Antibody Fv variants against a Cytophagales HTH LytTR-type domain-containing protein

The target is an HTH LytTR-type domain-containing protein from Cytophagales, or possibly one domain of it: MNNNIIPIGSRKKVPSEDILYLQSDLNYTKVFLVNGQMIFSSTTLKIIESRLAENPEFLRINRGLVINRQHVKTYQEASVELSNKLSFKVSRRRKPFLQTSL

The starting Fv, numbered sequentially along each chain: VH: EVQLVESGGGLVQPGRSLRLSCTASGFTFSNYYMSWVRQAPGKGLEWVAEIRNKPVSYHTEYAESVKGRFTISRDDSKSIVYLQMNSLRTEDTALYYCTRLTQLEVEGIDIFFPTLGVWGKGTTVTVSS VL: DIQMTQSPSSVSASVGDRVTITCRASQSVSSSLNWYQQKPGKAPKLLIYAASQLHSGVPSRFSGSGSGTDFTLTISSLQPEDFASYFCQQMYHSPLTFGGGTKVEME

Predicted complex (target, then binder):
Amino acid sequence: MNNNIIPIGSRKKVPSEDILYLQSDLNYTKVFLVNGQMIFSSTTLKIIESRLAENPEFLRINRGLVINRQHVKTYQEASVELSNKLSFKVSRRRKPFLQTSL
Amino acid sequence: EVQLVESGGGLVQPGRSLRLSCTASGFTFSNYYMSWVRQAPGKGLEWVAEIRNKPVSYHTEYAESVKGRFTISRDDSKSIVYLQMNSLRTEDTALYYCTRLTQLEVEGIDIFFPTLGVWGKGTTVTVSS
Amino acid sequence: DIQMTQSPSSVSASVGDRVTITCRASQSVSSSLNWYQQKPGKAPKLLIYAASQLHSGVPSRFSGSGSGTDFTLTISSLQPEDFASYFCQQMYHSPLTFGGGTKVEME
């Protein structure tokens, strides 16, 4: 198990297990936590994703979304449901990666 | 047209049982999660139970007030969801709605939010001595 | 359980008034908050989902705002058909609890 502290920008760091998903917002990133809080970061999703290279639980599912596999409840028909009951669309390009990772 | 029609309500004494049925039409029933919501006379809405579909092993969840007494189930071949209500109490008196959980997309972000988007007209349960 | 506290419990208003209803969660529900309208003798109808998204067919005079614990439903100019009860509901964690409701009545 890899419980790293992740630097997410704006001098903020969070435990990897506390991150539910990350969403791009233009050149910013919204980091959604399991406790329902959201951290708004001036760091792009691409840069934060590069910091997650040692954390295989984080999976890019489309252009704007990175999810934490540790919080996946179901995966079916190109859709992923997380523990917060939201469902996320997996892009056609990413589907082969996720079929082997989920 | 999408429809949910509840039946099986009535007047019963405390301690007795009832089974509610909700017949669904106009959509592929087996693709959806289903719920029951109740409303006591002159009161607000109370979520009662949810049942998921086959791909998630028909997982169920219950409000604390009904746990151990009520059982939600479904028959996908008949497009019916049931609520078995045992050990009924006077505080279970309510109009019981069948609802369909409907996933709605937030524009432009590929995230679907759960809603109770389809409702029946409800069936009345009265628990009285 | 996440408790939803809705206020006011009732409001008397006239056609054309701006009506604001608030809903507070006992812990963060992120944006997983829906608003429903219920007219007497009818089933509830979804108005707003994901805190701020208007459901299809809902007039633009309805708006929702907020995230986390504090949420607001606003009717910018009340119409005769808007006299009804309004309920918030969190969809973040089961049980999927409702607020106590707000009855909007003709003054």
């Amino acid at each position: 198990m890899n419980n790293n502290i992740i630097p997410i920008g704006s001098r903020k760091k969070v435990p990897s297990e506390d991150i539910l998903y990350l969403q791009s917002d233009l050149n910013y990133t919204k980091v959604f936590l399991v406790n329902g809080q959201m951290i708004f970061s001036s760091t792009t999703l691409k840069i934060i994703e590069s910091r997650l290279a040692e954390n295989p639980e984080f999976l890019r599912i489309n252009r704007g979304l990175v999810i934490n596999r540790q919080h996946v409840k179901t995966y079916q028909e190109a859709s992923v449901e997380l523990s917060n009951k939201l469902s996320f669309k997996v892009s056609r390009r990413r589907k082969p990666f996720l079929q082997t990772s989920l | 047209e999408v429809q949910l029609v509840e039946s099986g309500g009535g007047l019963v004494q405390p301690g007795r049982s009832l089974r509610l049925s909700c017949t669904a039409s106009g959509f592929t029933f087996s693709n959806y999660y289903m719920s029951w919501v109740r409303q006591a006379p002159g009161k607000g809405l109370e979520w009662v139970a949810e049942i998921r579909n086959k791909p998630v092993s028909y997982h169920t969840e219950y409000a604390e007030s009904v746990k151990g007494r009520f059982t939600i189930s479904r028959d996908d071949s008949k497009s019916i969801v049931y609520l078995q209500m045992n050990s009924l109490r006077t505080e279970d008196t309510a109009l019981y709605y069948c609802t369909r959980l409907t996933q709605l997309e937030v524009e432009g972000i590929d995230i679907f939010f759960p809603t109770l988007g389809v409702w029946g007209k409800g069936t009345t349960v009265t628990v009285s001595s | 359980d996440i408790q939803m506290t809705q206020s006011p419990s009732s409001v008397s208003a006239s056609v054309g008034d701006r009506v604001t209803i608030t809903c507070r969660a006992s812990q963060s529900v992120s944006s997983s908050l829906n608003w429903y309208q219920q007219k007497p003798g009818k089933a509830p109808k979804l108005l707003i989902y994901a805190a701020s998204q208007l459901h299809s067919g809902v007039p633009s005079r309805f708006s929702g705002s907020g995230s986390g614990t504090d949420f607001t439903l606003t009717i910018s100019s009340l119409q005769p058909e808007d006299f009804a009860s309004y309920f918030c509901q969190q969809m973040y964690h089961s049980p999927l609890t409702f607020g106590g409701g707000t009855k909007v009545e003709m003054e």

All structures and binding outcomes here come from prediction, and none has been measured.

The first design changes VH Leu101 to Glu in CDR-H3. With this mutation, the binder is predicted to hold the target far more firmly. Leucine has no steady target contact, whereas glutamate forms a salt bridge with target Lys85. That lysine gives up a salt bridge to VH Glu61 and a hydrogen bond to VL Ser94, so the gain suggests that position 101 offers its positive charge a better-placed partner. This design becomes the running best, and VH Glu101 is carried forward.

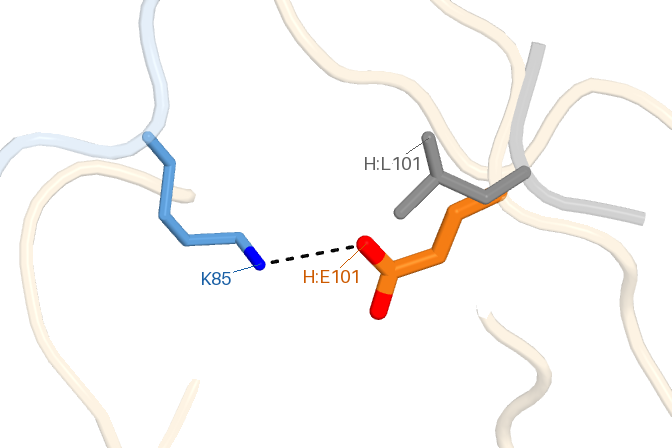
VH Leu101 to Glu beside target Lys85, with the old side chain in gray, the new one in orange and the target in blue. Here and below, any dashes link polar atoms that lie close in one sampled model; the discussion ignores those that don't recur across predictions.

Next, VL Ser30 goes to Ile in CDR-L1. Predicted affinity is lower than for the running best. Serine only grazes target Phe32 and Gly36, while isoleucine rests against both. The added contact does not explain the loss, though a bulky, branched side chain may sit less comfortably here than a small polar one. Serine stays.

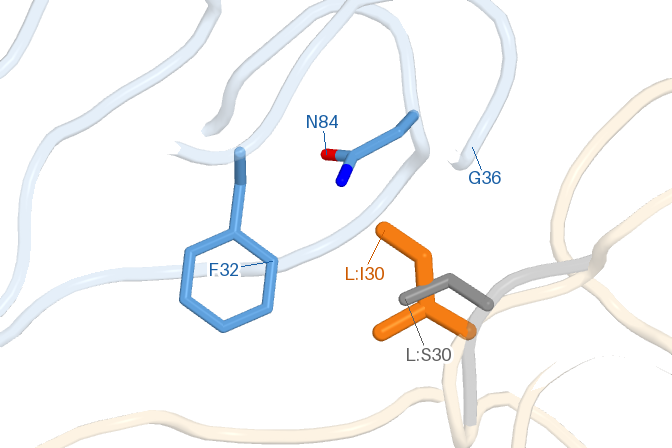
VL Ser30 to Ile, with target Phe32, Gly36 and Asn84.

According to the structural model, changing VL Leu96 to Phe in CDR-L3 greatly decreases binding. Both side chains lie against target Lys85, so the contacts alone do not account for the difference. A rigid aromatic ring may be too large for the space beside the lysine. Leucine is retained.

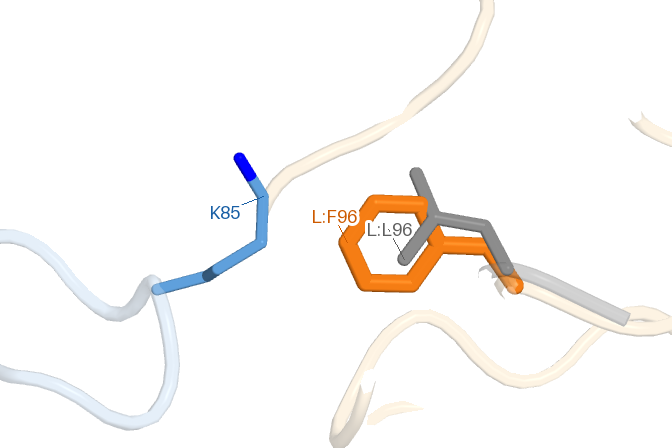
VL Leu96 to Phe, with target Lys85.

Introducing VL Tyr92 to Ser in CDR-L3 sharply decreases predicted affinity. Tyrosine hydrogen-bonds to the backbone of target Leu33, Val34 and Gly36 and lies against target Gly36 and Asn84. Serine only brushes target Ser83 and Asn84, and the salt bridge from VH Glu101 to target Lys85 also disappears. Although serine keeps a hydroxyl, it is probably too short to span the two target loops. The mutation is dropped.

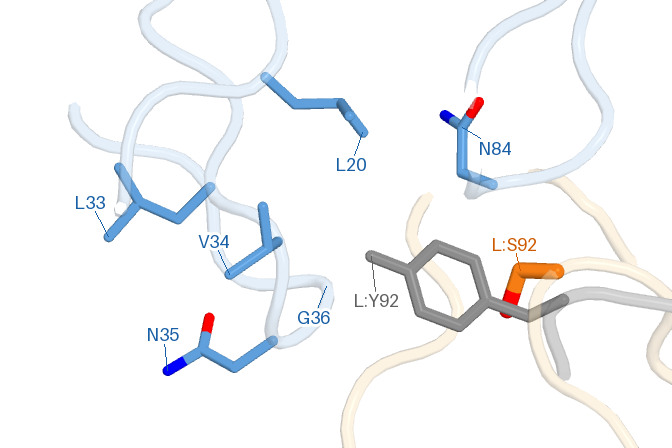
VL Tyr92 to Ser, with target Leu33, Val34, Gly36 and Asn84 among the residues shown.

The modelled complex bearing VH Val56 to Lys in CDR-H2 is likely much looser than that of the running best. Lysine still sits against target Thr74, as valine does, but the salt bridge between VH Glu101 and target Lys85 is lost. An extra positive charge may be unwelcome on a target face that already carries Lys73 and Lys85. Valine stays.

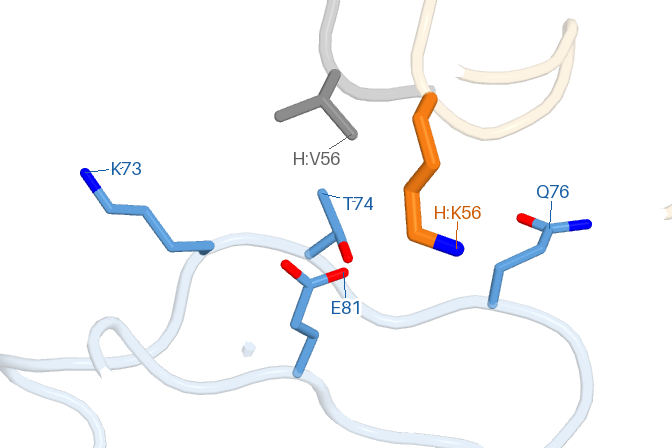
VH Val56 to Lys, with target Lys73, Thr74, Gln76 and Glu81.

For VH Ile111 to Asp in CDR-H3, predicted binding is far down. Isoleucine nestles among target Tyr21, Leu65, Leu86 and Phe88. The aspartate design cannot be placed reliably on the target, so its contacts are unknown. Burying a carboxylate in this hydrophobic patch would presumably strip away its water without supplying a countercharge. The running best is unchanged.

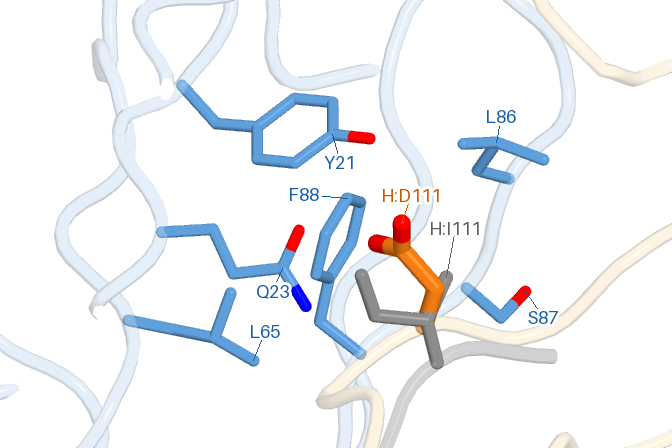
VH Ile111 to Asp, overlaid on the earlier design's pose, with target Tyr21, Leu65, Leu86, Phe88 and their neighbors.

With VH Val56 to Leu, the binder is expected to hold the target about as firmly as the running best does. Leucine keeps valine's contact with target Thr74 and also reaches target Lys73, to no evident benefit. The position seems to tolerate a little more bulk, which suggests that lysine's difficulty lies in its charge or greater length. The running best keeps valine.

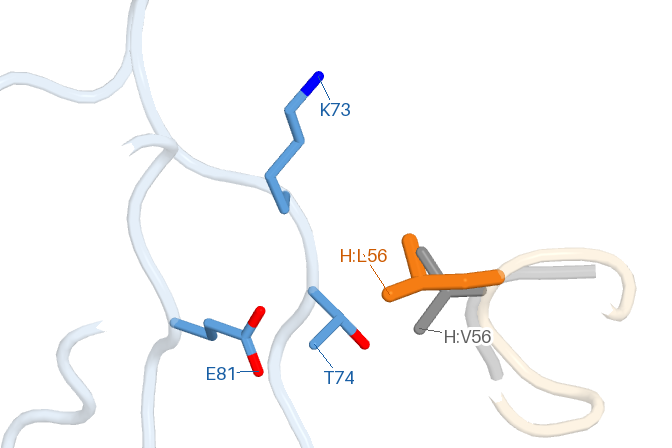
VH Val56 to Leu, with target Lys73, Thr74 and Glu81.

The design with VH Phe112 to Val in CDR-H3 has far lower predicted affinity than the running best. Phenylalanine makes a backbone-to-backbone hydrogen bond with Ser87 in a target strand and leans on target Ser87 and Lys89. The model finds no trustworthy arrangement for the valine complex. Valine could in principle make the same backbone bond, so the broad ring may be what steadies this pairing. Phenylalanine stays.

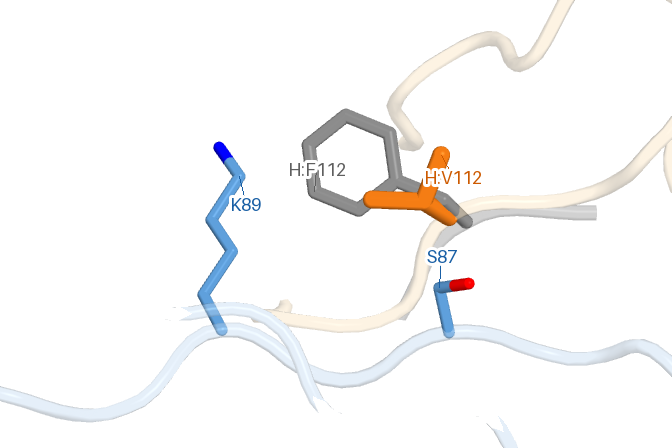
VH Phe112 to Val, with target Ser87 and Lys89.

In the structural model, VL Tyr92 to Glu greatly decreases binding. Tyrosine's hydrogen bonds to the backbone of target Leu33, Val34 and Gly36 give way to glancing contacts with target Gly36, Ser83, Asn84 and Lys85. Glutamate is longer than serine, but its carboxylate cannot donate a hydrogen bond. Both results point to a need for tyrosine's ring and far-reaching hydroxyl, and tyrosine is kept.

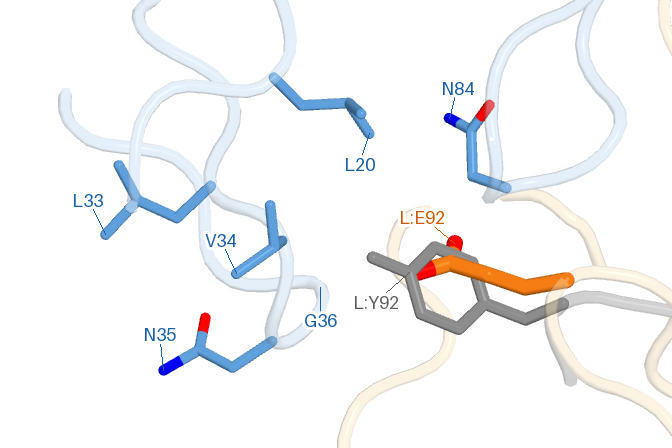
VL Tyr92 to Glu, with target Leu20, Leu33, Val34, Asn35, Gly36 and Asn84.

Introducing VL Ser94 to Pro in CDR-L3 increases predicted affinity. The serine has had no steady target contact since VH Glu101 came in, and proline makes none either, so direct contacts do not explain the gain. Proline restricts the backbone and may help hold the loop that presents VL Tyr92 and Leu96. This design becomes the running best, carrying VH Glu101 and VL Pro94.

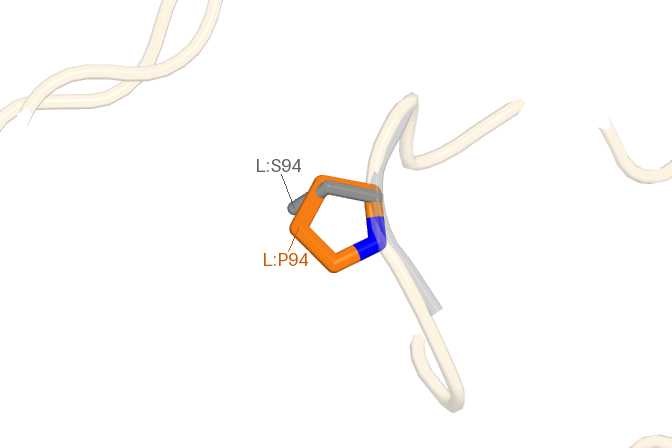
VL Ser94 to Pro, with no target residue near enough to be drawn.

With VH Phe112 to His, the modelled complex is likely looser than that of the new running best. Histidine preserves the backbone hydrogen bond to target Ser87 but loses phenylalanine's close fit against that residue. The drop is milder than with valine, which suggests that a smaller, more polar ring can do part of the job. The mutation is not kept.

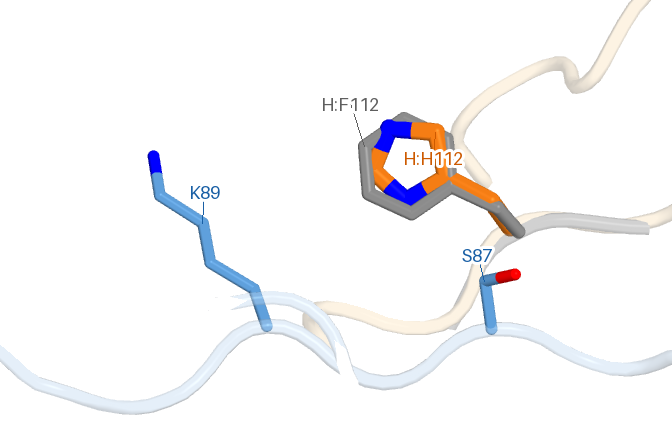
VH Phe112 to His, with target Ser87 and Lys89.

The prediction for VL Leu96 to Trp is that binding is steeply down. Leucine rests against target Lys85, while the tryptophan complex is too uncertain for its contacts to be read. Both aromatic replacements fare poorly, consistent with limited room beside the lysine. Leucine stays.

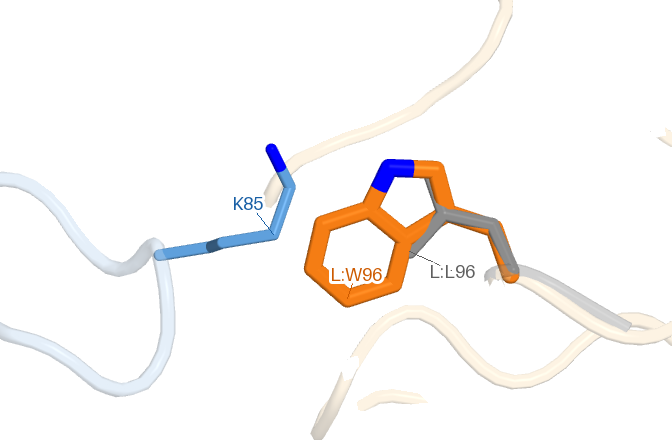
VL Leu96 to Trp, overlaid on the earlier design's pose, with target Lys85.

With VH Ile109 to Thr in CDR-H3, the binder is predicted to hold the target more firmly. Both residues only skim target Gln23 and Leu65, so the contacts leave the gain unexplained. Threonine keeps the branched shape but is smaller and more polar, which may suit a position at the rim of the hydrophobic patch. VH Thr109 joins VH Glu101 and VL Pro94 in the running best.

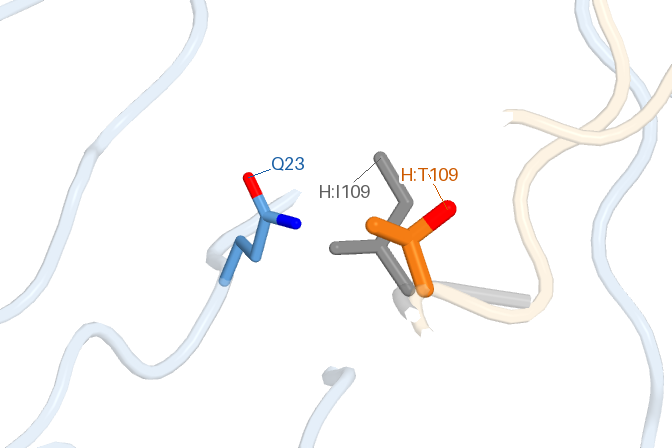
VH Ile109 to Thr, with target Gln23.

For VH Ile111 to Leu, computed affinity is far lower than for the running best. Leucine keeps isoleucine's contacts with target Leu65 and Phe88 but loses those with target Tyr21 and Leu86. The two side chains are the same size and similarly hydrophobic, so the placement of the branch appears to matter. Isoleucine is retained.

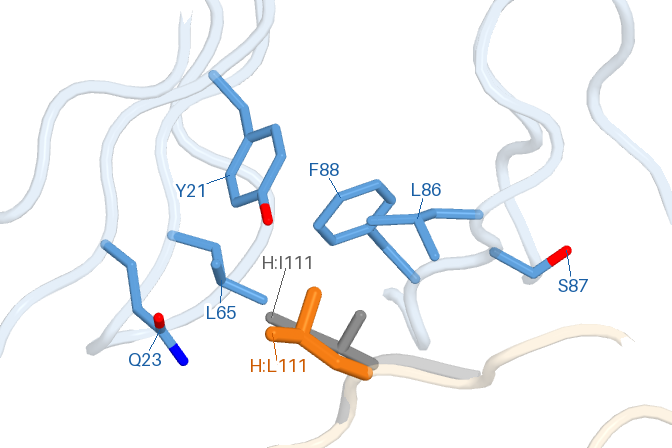
VH Ile111 to Leu, with target Tyr21, Leu65, Leu86, Phe88 and their neighbors.

According to the model, VH Ile111 to Ser greatly decreases binding. Serine still meets target Phe88 but no longer engages target Tyr21, Leu65 or Leu86. A small polar side chain probably leaves much of the hydrophobic patch uncovered. The mutation is dropped.

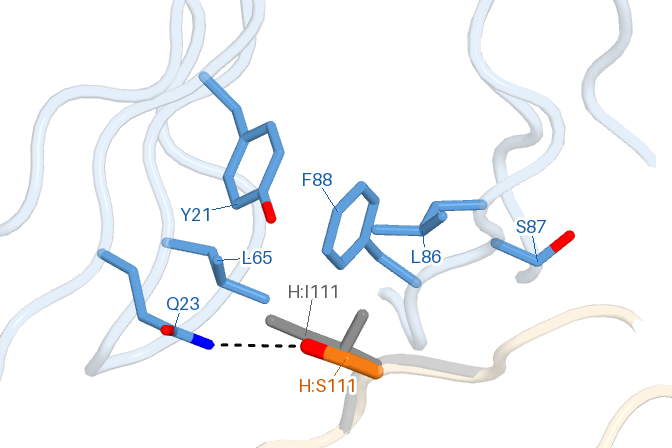
VH Ile111 to Ser, with target Tyr21, Gln23, Leu65, Leu86, Ser87 and Phe88.

The best design overall combines VH Leu101 to Glu, VH Ile109 to Thr and VL Ser94 to Pro. It is predicted to bind far better than the starting Fv, and its interface is modelled with confidence.

Its sequence: VH: EVQLVESGGGLVQPGRSLRLSCTASGFTFSNYYMSWVRQAPGKGLEWVAEIRNKPVSYHTEYAESVKGRFTISRDDSKSIVYLQMNSLRTEDTALYYCTRETQLEVEGTDIFFPTLGVWGKGTTVTVSS VL: DIQMTQSPSSVSASVGDRVTITCRASQSVSSSLNWYQQKPGKAPKLLIYAASQLHSGVPSRFSGSGSGTDFTLTISSLQPEDFASYFCQQMYHPPLTFGGGTKVEME

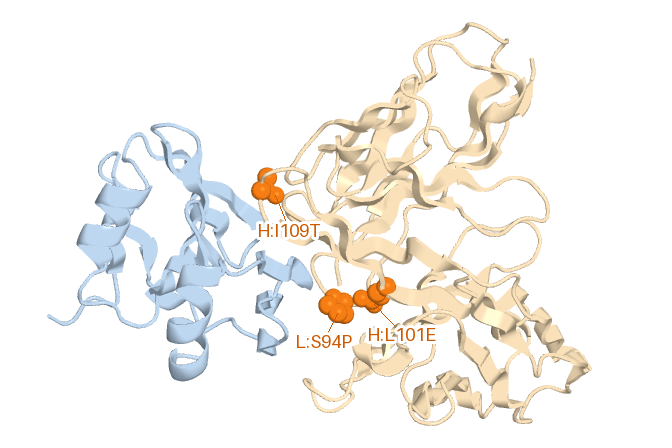
The whole final complex, with the target in pale blue, the binder in pale orange and the side chains that differ from the start as orange spheres.

The predictions favor a binder that lays CDR-H3 along the target strand from Lys85 to Lys89. VH Asp110 and Phe112 pair through their backbones with target Lys89 and Ser87, and phenylalanine does better at VH 112 than histidine or valine. VH 111 needs a closely fitting hydrophobic side chain against target Tyr21, Leu65, Leu86 and Phe88. Of the residues tried, only isoleucine provides it.

Around target Lys85, the predictions favor acidic partners, supplied in the final design by VH Glu101 and Glu50, with leucine alongside at VL 96. VL Tyr92 bridges the neighboring target loops with its ring and hydrogen bonds. At the margins, the preferred residues are serine at VL 30, valine or leucine at VH 56, threonine at VH 109 and proline at VL 94, the last two without any gain in contact.

The changes to avoid, on these predictions, are aromatic bulk at VL 96, isoleucine at VL 30, lysine at VH 56, loss of the rings at VL 92 and VH 112, and polar or differently branched side chains at VH 111.